# Fitting a nanobody to a HEPN domain

The target is a bacterial HEPN domain-containing protein. Its binding site is mostly helical, with a glutamate-rich stretch beside a few basic and hydrophobic residues.

Target sequence: MSFLTHCERGRSCMSDLDHARQMLAIARRDLKALGGMLDTDIFAYEIFGFHAQQAVEKTLKAWIAALGGSYGFTHDLGLLLDTLKNLGVDCSRFSDLPDLTIFAVHFRYDDAGDDCGFPEREEVLEKVAELVTHIEQILS

Starting nanobody: EVQLVESGGGVVQPGGSLRLSCVASRIGYELKVMAWYRQTPGNQRDWLATISRKGRTTYADSVKGRFTVSRDNAKNTVYLQMNSLRPEDTALYYCRDIIPDYWGQGTLVTVSS

Predicted structure:
């Protein structure tokens, strides 16, 4: 069953599920683009990371909307996962994704440090694909 | 454009087993994060299982314990082993490469006596 968000009582508007499906479609575009950004000689990690963060953000917002929840204008993936947890969802298998938040709120990488490397791009890509596919099934 | 090709479907009695295979038509194309789905007439495709490039798997509750997804990266092939088949498993089975969103045409599995 669809429910209305941000609409006056009695007016026809786009259902929360239709909104969630539209956001997920946009997230799919980011996911497909990430597949083309695996070449480390062509794409800086922060560019890959930004688009990975965008895919995750849109997908988590789609999930929240599908559950009838609300979210603010935020890039904070940890906050979105906390919102899902408060809605009763077990998000534990995605608990490492909030590390991507840095790519949407910071554009400077002066020094990565020897021991501060980010996960391999293929590992991130696979986790993002796992999240997107999970929400696709929920919204089907 | 890459075409995925499923094979191994057929008719089997309840309690039987089948093994499905999925390959890419283009030589040199590496299968990425692969999933299996099934569809009955008039219904949307149901997700069954996903396998990562490194072999990590997840399953829908409806098939957990009966179906096993696996891959052989040297052969660039993904498999779905289906055991203890039931009449409700009758469906058209699809593989999908999730990242580029490529689908196969499906292979039919019929479970009936």
């Amino acid at each position: 069953m669809s429910f209305l968000t941000h609409c006056e009582r009695g007016r026809s508007c786009m259902s929360d599920l239709d909104h969630a499906r539209q956001m997920l479609a946009i997230a799919r575009r980011d996911l497909k683009a990430l597949g083309g950004m695996l070449d480390t000689d062509i794409f800086a990690y922060e560019i890959f990371g930004f688009h990975a963060q965008q895919a995750v953000e849109k997908t988590l917002k789609a999930w929240i909307a599908a559950l009838g929840g609300s979210y603010g204008f935020t890039h904070d993936l940890g906050l979105l996962l906390d919102t899902l947890k408060n809605l009763g969802v077990d998000c534990s298998r995605f608990s490492d994704l909030p590390d991507l938040t840095i790519f949407a709120v910071h554009f400077r990488y002066d020094d990565a440090g020897d021991d501060c490397g980010f996960p391999e791009r293929e590992e991130v890509l696979e986790k993002v694909a796992e999240l997107v596919t999970h929400i696709e099934q929920i919204l089907s | 454009e890459v075409q995925l090709v499923e094979s191994g479907g057929g008719v089997v009695q309840p309690g039987g087993s089948l093994r499905l295979s999925c390959v890419a038509s283009r030589i040199g194309y590496e299968l990425k994060v692969m999933a299996w789905y099934r569809q009955t007439p008039g219904n949307q495709r149901d997700w069954l299982a996903t396998i990562s490039r490194k072999g990590r798997t997840t399953y829908a509750d409806s098939v957990k314990g009966r179906f096993t997804v696996s891959r052989d990266n040297a052969k660039n092939t993904v498999y779905l082993q289906m055991n203890s088949l039931r009449p409700e498993d009758t469906a058209l089975y699809y593989c999908r490469d999730i990242i580029p969103d490529y689908w196969g045409q499906g292979t039919l599995v019929t479970v009936s006596s």

Numbering runs sequentially along each chain and follows no antibody scheme. Every structure and outcome here comes from computation, not experiment.

At the start, the nanobody's CDR2 loop faces the acidic stretch, where R53 and R56 form salt bridges with target E122 and E130. In CDR3, R96 pairs with target E136, while I98, I99 and D101 gather around target R28. Each mutant is built from and compared with the best design so far, called the reference.

## CDR3 and the basic residues

Does P100→E make the nanobody a worse predicted binder? Prediction: no, it binds better. The proline only grazes target R28 and K32, whereas the glutamate forms a salt bridge with that lysine. Complementary charge probably explains the gain, and this mutant becomes the reference.

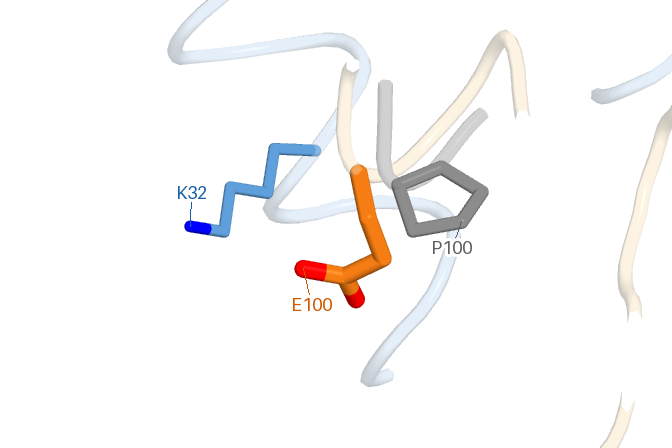
P100→E beside target K32, with the old side chain gray, the new one orange and the target blue. These views use one predicted model apiece and draw its polar contacts as dashes; the description keeps to bonds found in a majority of the models.

Which way does I98→L shift predicted affinity? Prediction: neither way; it is likely unchanged. Both residues make a backbone hydrogen bond with target R28, and these similarly sized hydrophobic side chains appear interchangeable here. The reference keeps I98.

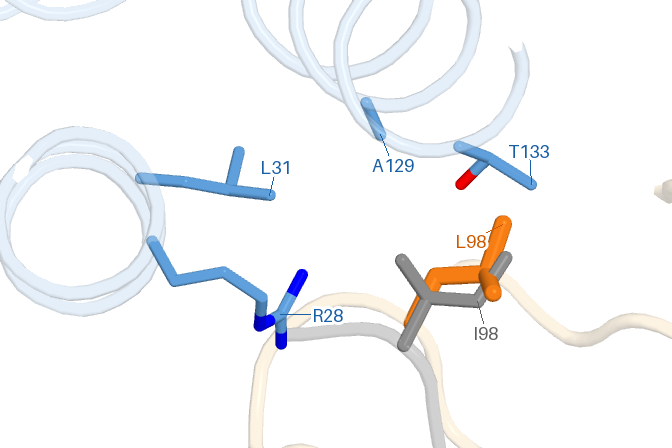
I98→L among target R28, L31, A129 and T133.

## CDR1, CDR2 and the acidic stretch

Is K32→Y + S52→T + I98→L expected to outperform the reference? Prediction: no, it underperforms. In CDR1, the nanobody's K32 has no stable partner, while the tyrosine lies against target L38, E122 and L125 and hydrogen-bonds to E122. Binder T52 still touches target E126 but loses serine's hydrogen bond to it, and L98 keeps its bond with target R28. The lost bond may contribute, but the contacts do not clearly explain the drop. The reference stays.

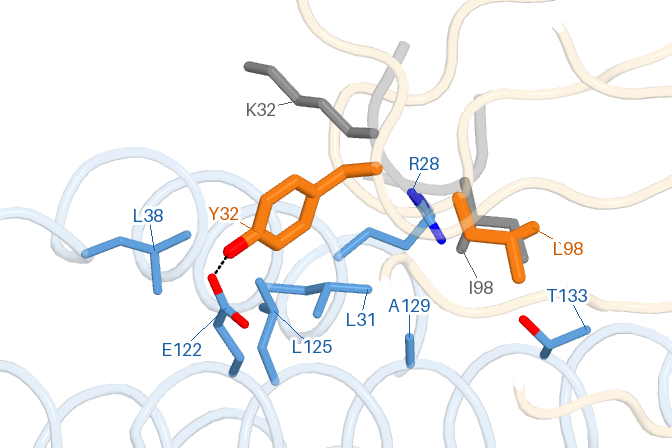
I98→L and K32→Y with target R28, L38, E122 and L125.

Does K32→Y + V33→A + R53→K weaken modelled binding? Prediction: no, it strengthens it. Binder Y32 now rests on target E122 and E126. Unlike the valine, A33 also reaches target E126, making a backbone hydrogen bond. K53 trades arginine's salt bridge with target E122 for another backbone bond with E126.

CDR3 adjusts too: I98 gains contact with target A129 and E130, while I99 lets go of target R28 and L31. The smaller alanine may let CDR1 settle closer, though no mutation can take sole credit. All three carry forward.

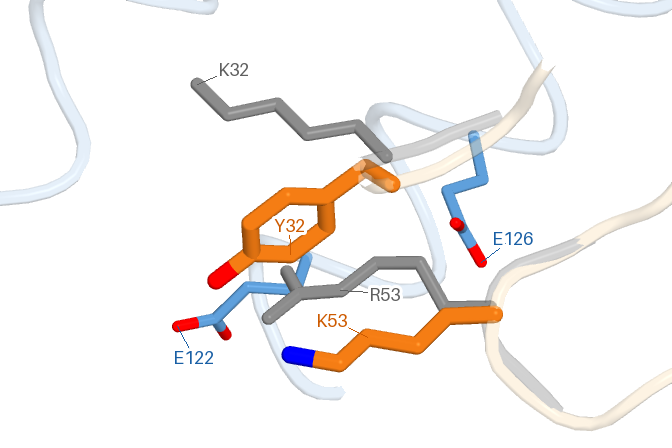
R53→K and K32→Y near target E122 and E126, with the old binder laid onto the new pose.

In which direction does T50→I + K53→G + R56→M move predicted affinity? Prediction: sharply downward. In the reference, T50 brushes target E130, K53 bonds with target E126, and R56 forms a salt bridge with target E130. The mutant cannot be placed reliably, so its contacts are unknown. Removing positive charges opposite an acidic surface is a plausible cause, and the mutations are dropped.

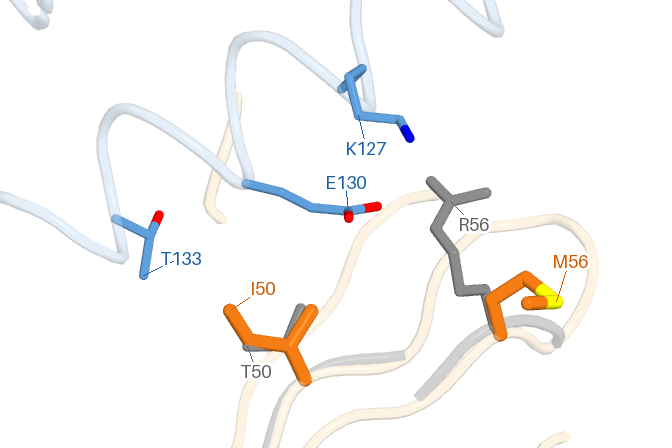
R56→M and T50→I on the reference pose, with target K127, E130 and T133.

Does S52→L + K54→R + R56→Y beat the reference in computed binding? Prediction: no, it falls far short. L52 rests on target E126, which serine only skimmed, and R54 preserves the salt bridge to target E123. But Y56 loses the bridge to target E130, and binder Y32 and A33 both leave target E126. Leucine may crowd CDR1 away from that glutamate. The reference is unchanged.

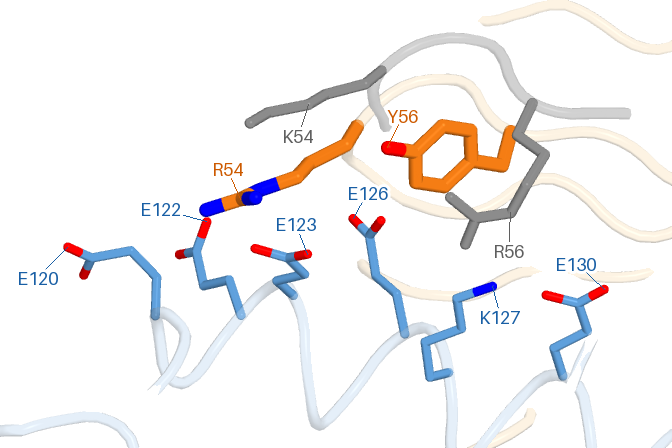
K54→R and R56→Y with target E123, E126, K127 and E130.

## Across the three loops

Is the nanobody a poorer predicted binder after Y32→D + T58→V + I98→F? Prediction: yes, much poorer. In the reference, Y32 touches target E122 and E126, T58 touches target R93, and I98 lies on target A129 and E130. No dependable pose emerges for the mutant, which is set aside. The glutamates may repel aspartate, and phenylalanine may be too bulky.

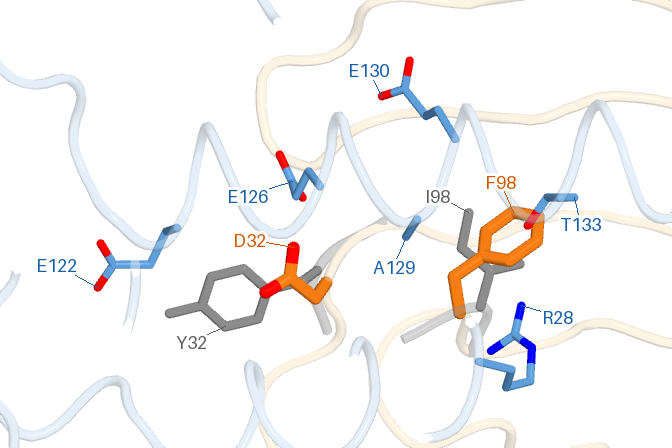
I98→F and Y32→D on the reference pose, with target R28, E122, E126 and A129.

Where does S52→H + R96→W + I99→Y send predicted affinity? Prediction: steeply down. Rings replace the small S52, the R96 that pairs with target E136, and the I99 that sits on target L125 and E126. The new arrangement is uncertain, so crowding and a lost salt bridge are only possible explanations. None of these mutations is kept.

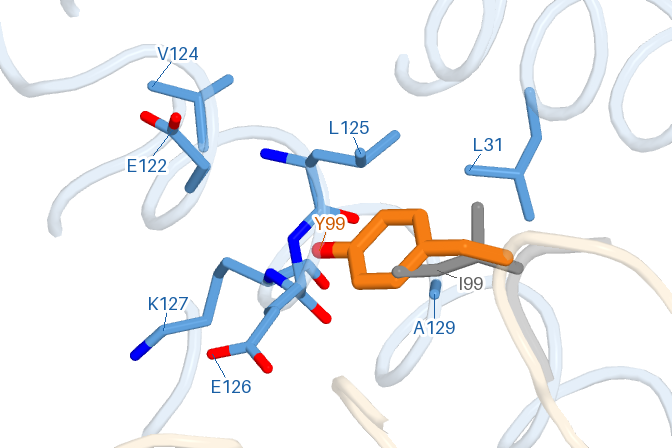
I99→Y on the reference pose, with target L31, L125, E126 and A129.

Should we expect A33→L + R56→Y + I99→V to outperform the reference? Prediction: no, it binds worse. L33 still touches target E126, but the backbone bonds to it from binder positions 33 and 53 disappear. Y56 loses the bridge to target E130. V99 gives up target L125 and E126 for a backbone bond with R28. The losses along the acidic helix seem to outweigh the gains, and the reference stands.

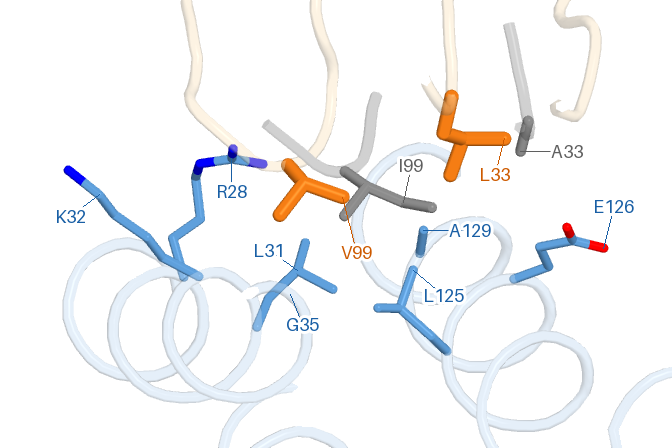
I99→V and A33→L with target R28, L31, L125 and E126.

Does Y32→D + S52→R + R56→Y leave a weaker binder in the model? Prediction: yes, far weaker. An acid replaces the ring beside target E122 and E126, a long side chain replaces serine near target E126, and target E130 loses its arginine partner. No reliable pose shows the consequences, but the new arginine apparently cannot compensate. The mutant is discarded.

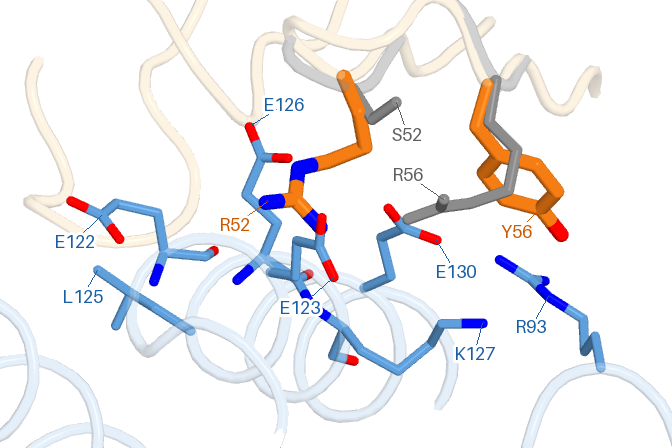
R56→Y and S52→R on the reference pose, with target E123, E126, K127 and E130.

How does Y32→F + S52→I + I99→L shift predicted affinity? Prediction: strongly downward. The binder loses hydroxyl groups near target E122 and E126 and changes its side-chain branching against target L125. The mutant's placement is unresolved, so contacts cannot explain the size of the loss. Isoleucine may fit poorly between target E126 and E130. The reference remains.

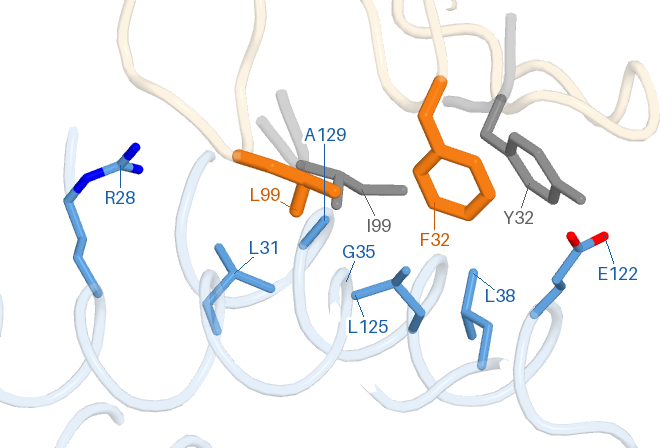
I99→L and Y32→F with target L31, L38, E122 and L125.

Is it fair to expect S52→T + I98→L + E100→Q to outdo the reference? Prediction: yes, it binds better. T52 settles against target E126 and E130, which serine hardly reached. L98 keeps the bond with target R28 and shifts from target A129 and E130 to T133. Binder E100 only skims target K32 in this reference, whereas Q100 lies against it and hydrogen-bonds to its backbone.

Binder Y32 also gains a hydrogen bond to target E122, and R56 a bridge to target E123. S52→T and I98→L appeared earlier in a losing mutant, so their value may depend on their surroundings. All three mutations enter the reference.

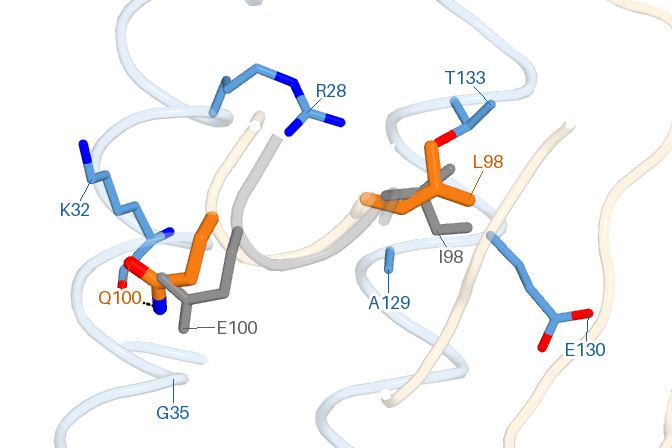
I98→L and E100→Q with target R28, K32, G35 and T133.

## Around target E122, E136 and R28

Is modelled binding worse after Y32→I + K53→Y + T57→Q? Prediction: yes, much worse. I32 touches target E126 but lacks tyrosine's contacts with target L38 and E122, and neighbouring A33 loses its backbone bond. Y53 retains the bond with target E126, and binder position 57 has no lasting contact either way. The weakened CDR1 fit is the likeliest cause. Nothing carries forward.

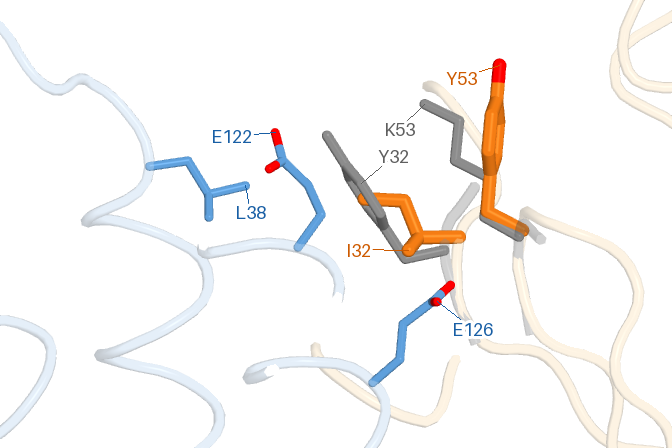
Y32→I and K53→Y with target L38, E122 and E126.

Which direction does predicted affinity take with T58→W + R96→A + I99→Y? Prediction: far downward. Alanine cannot replace R96's salt bridge to target E136. Large rings also replace T58, which grazes target R93, and I99, which rests on target L125. Lost charge and added bulk may both matter, but there is no trustworthy pose to check. The reference holds.

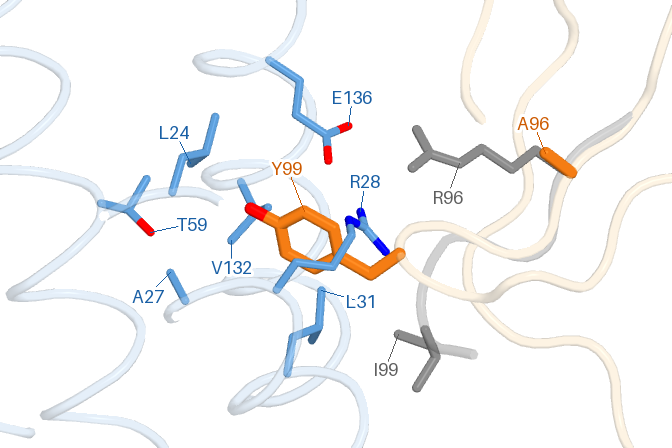
I99→Y and R96→A on the reference pose, with target R28, L31 and E136.

Does Y32→S + L98→D + D101→T surpass the reference in computed binding? Prediction: no, it trails badly. Serine lacks tyrosine's reach toward target L38 and E122, aspartate puts charge where leucine meets target T133, and threonine removes an acid beside target R28. Any of these could hurt, and the mutant's own contacts are uncertain. It is not kept.

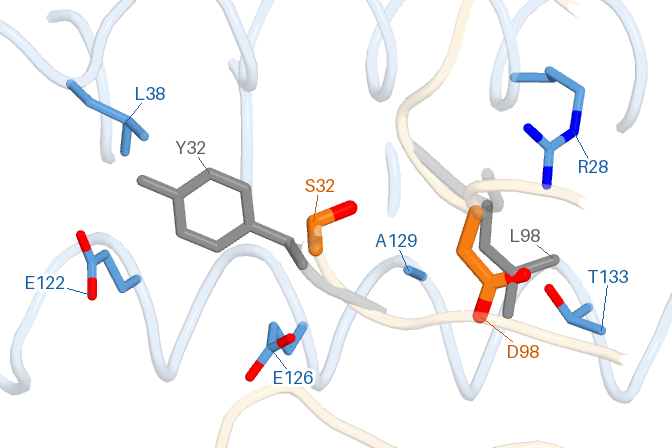
L98→D and Y32→S on the reference pose, with target R28, L38, E122 and T133.

Does Y32→R + T52→I + R96→Q make a worse predicted binder? Prediction: yes, by a wide margin. R32 forms a salt bridge with target E122 but loses tyrosine's contacts with L38 and E126. I52 keeps target E126 and loses E130. Q96 merely brushes target T133, with no bridge to E136. The new charge pair seems too little compensation, and the reference stays.

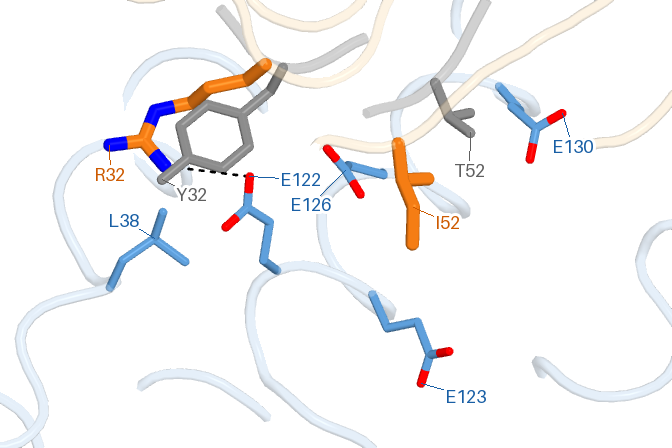
Y32→R and T52→I with target L38, E122, E126 and E130.

## The whole interface

The best design carries K32→Y + V33→A + S52→T + R53→K + I98→L + P100→Q. It is predicted to bind far better than the start, with a confidently modelled interface.

Final nanobody: EVQLVESGGGVVQPGGSLRLSCVASRIGYELYAMAWYRQTPGNQRDWLATITKKGRTTYADSVKGRFTVSRDNAKNTVYLQMNSLRPEDTALYYCRDLIQDYWGQGTLVTVSS

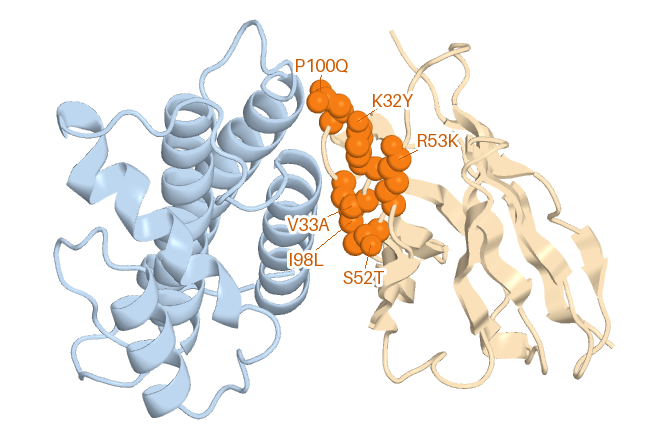
The final complex, with the target pale blue, the nanobody pale orange and the mutated side chains as orange spheres.

Along the acidic stretch, the predictions favor a close fit around target E126: tyrosine at binder position 32, a small alanine at 33, serine or threonine at 52, and backbone bonds at 33 and 53. They also favor keeping binder R56 and R96 opposite target E130 and E136.

In CDR3, they favor leucine or isoleucine at 98, isoleucine at 99 against target L125, and glutamate or glutamine at 100 to engage target K32.

They disfavor mutants that replace binder Y32, R56, R96 or I99, or enlarge position 52 beyond threonine. Those changes always come with other mutations, so their individual costs remain an inference.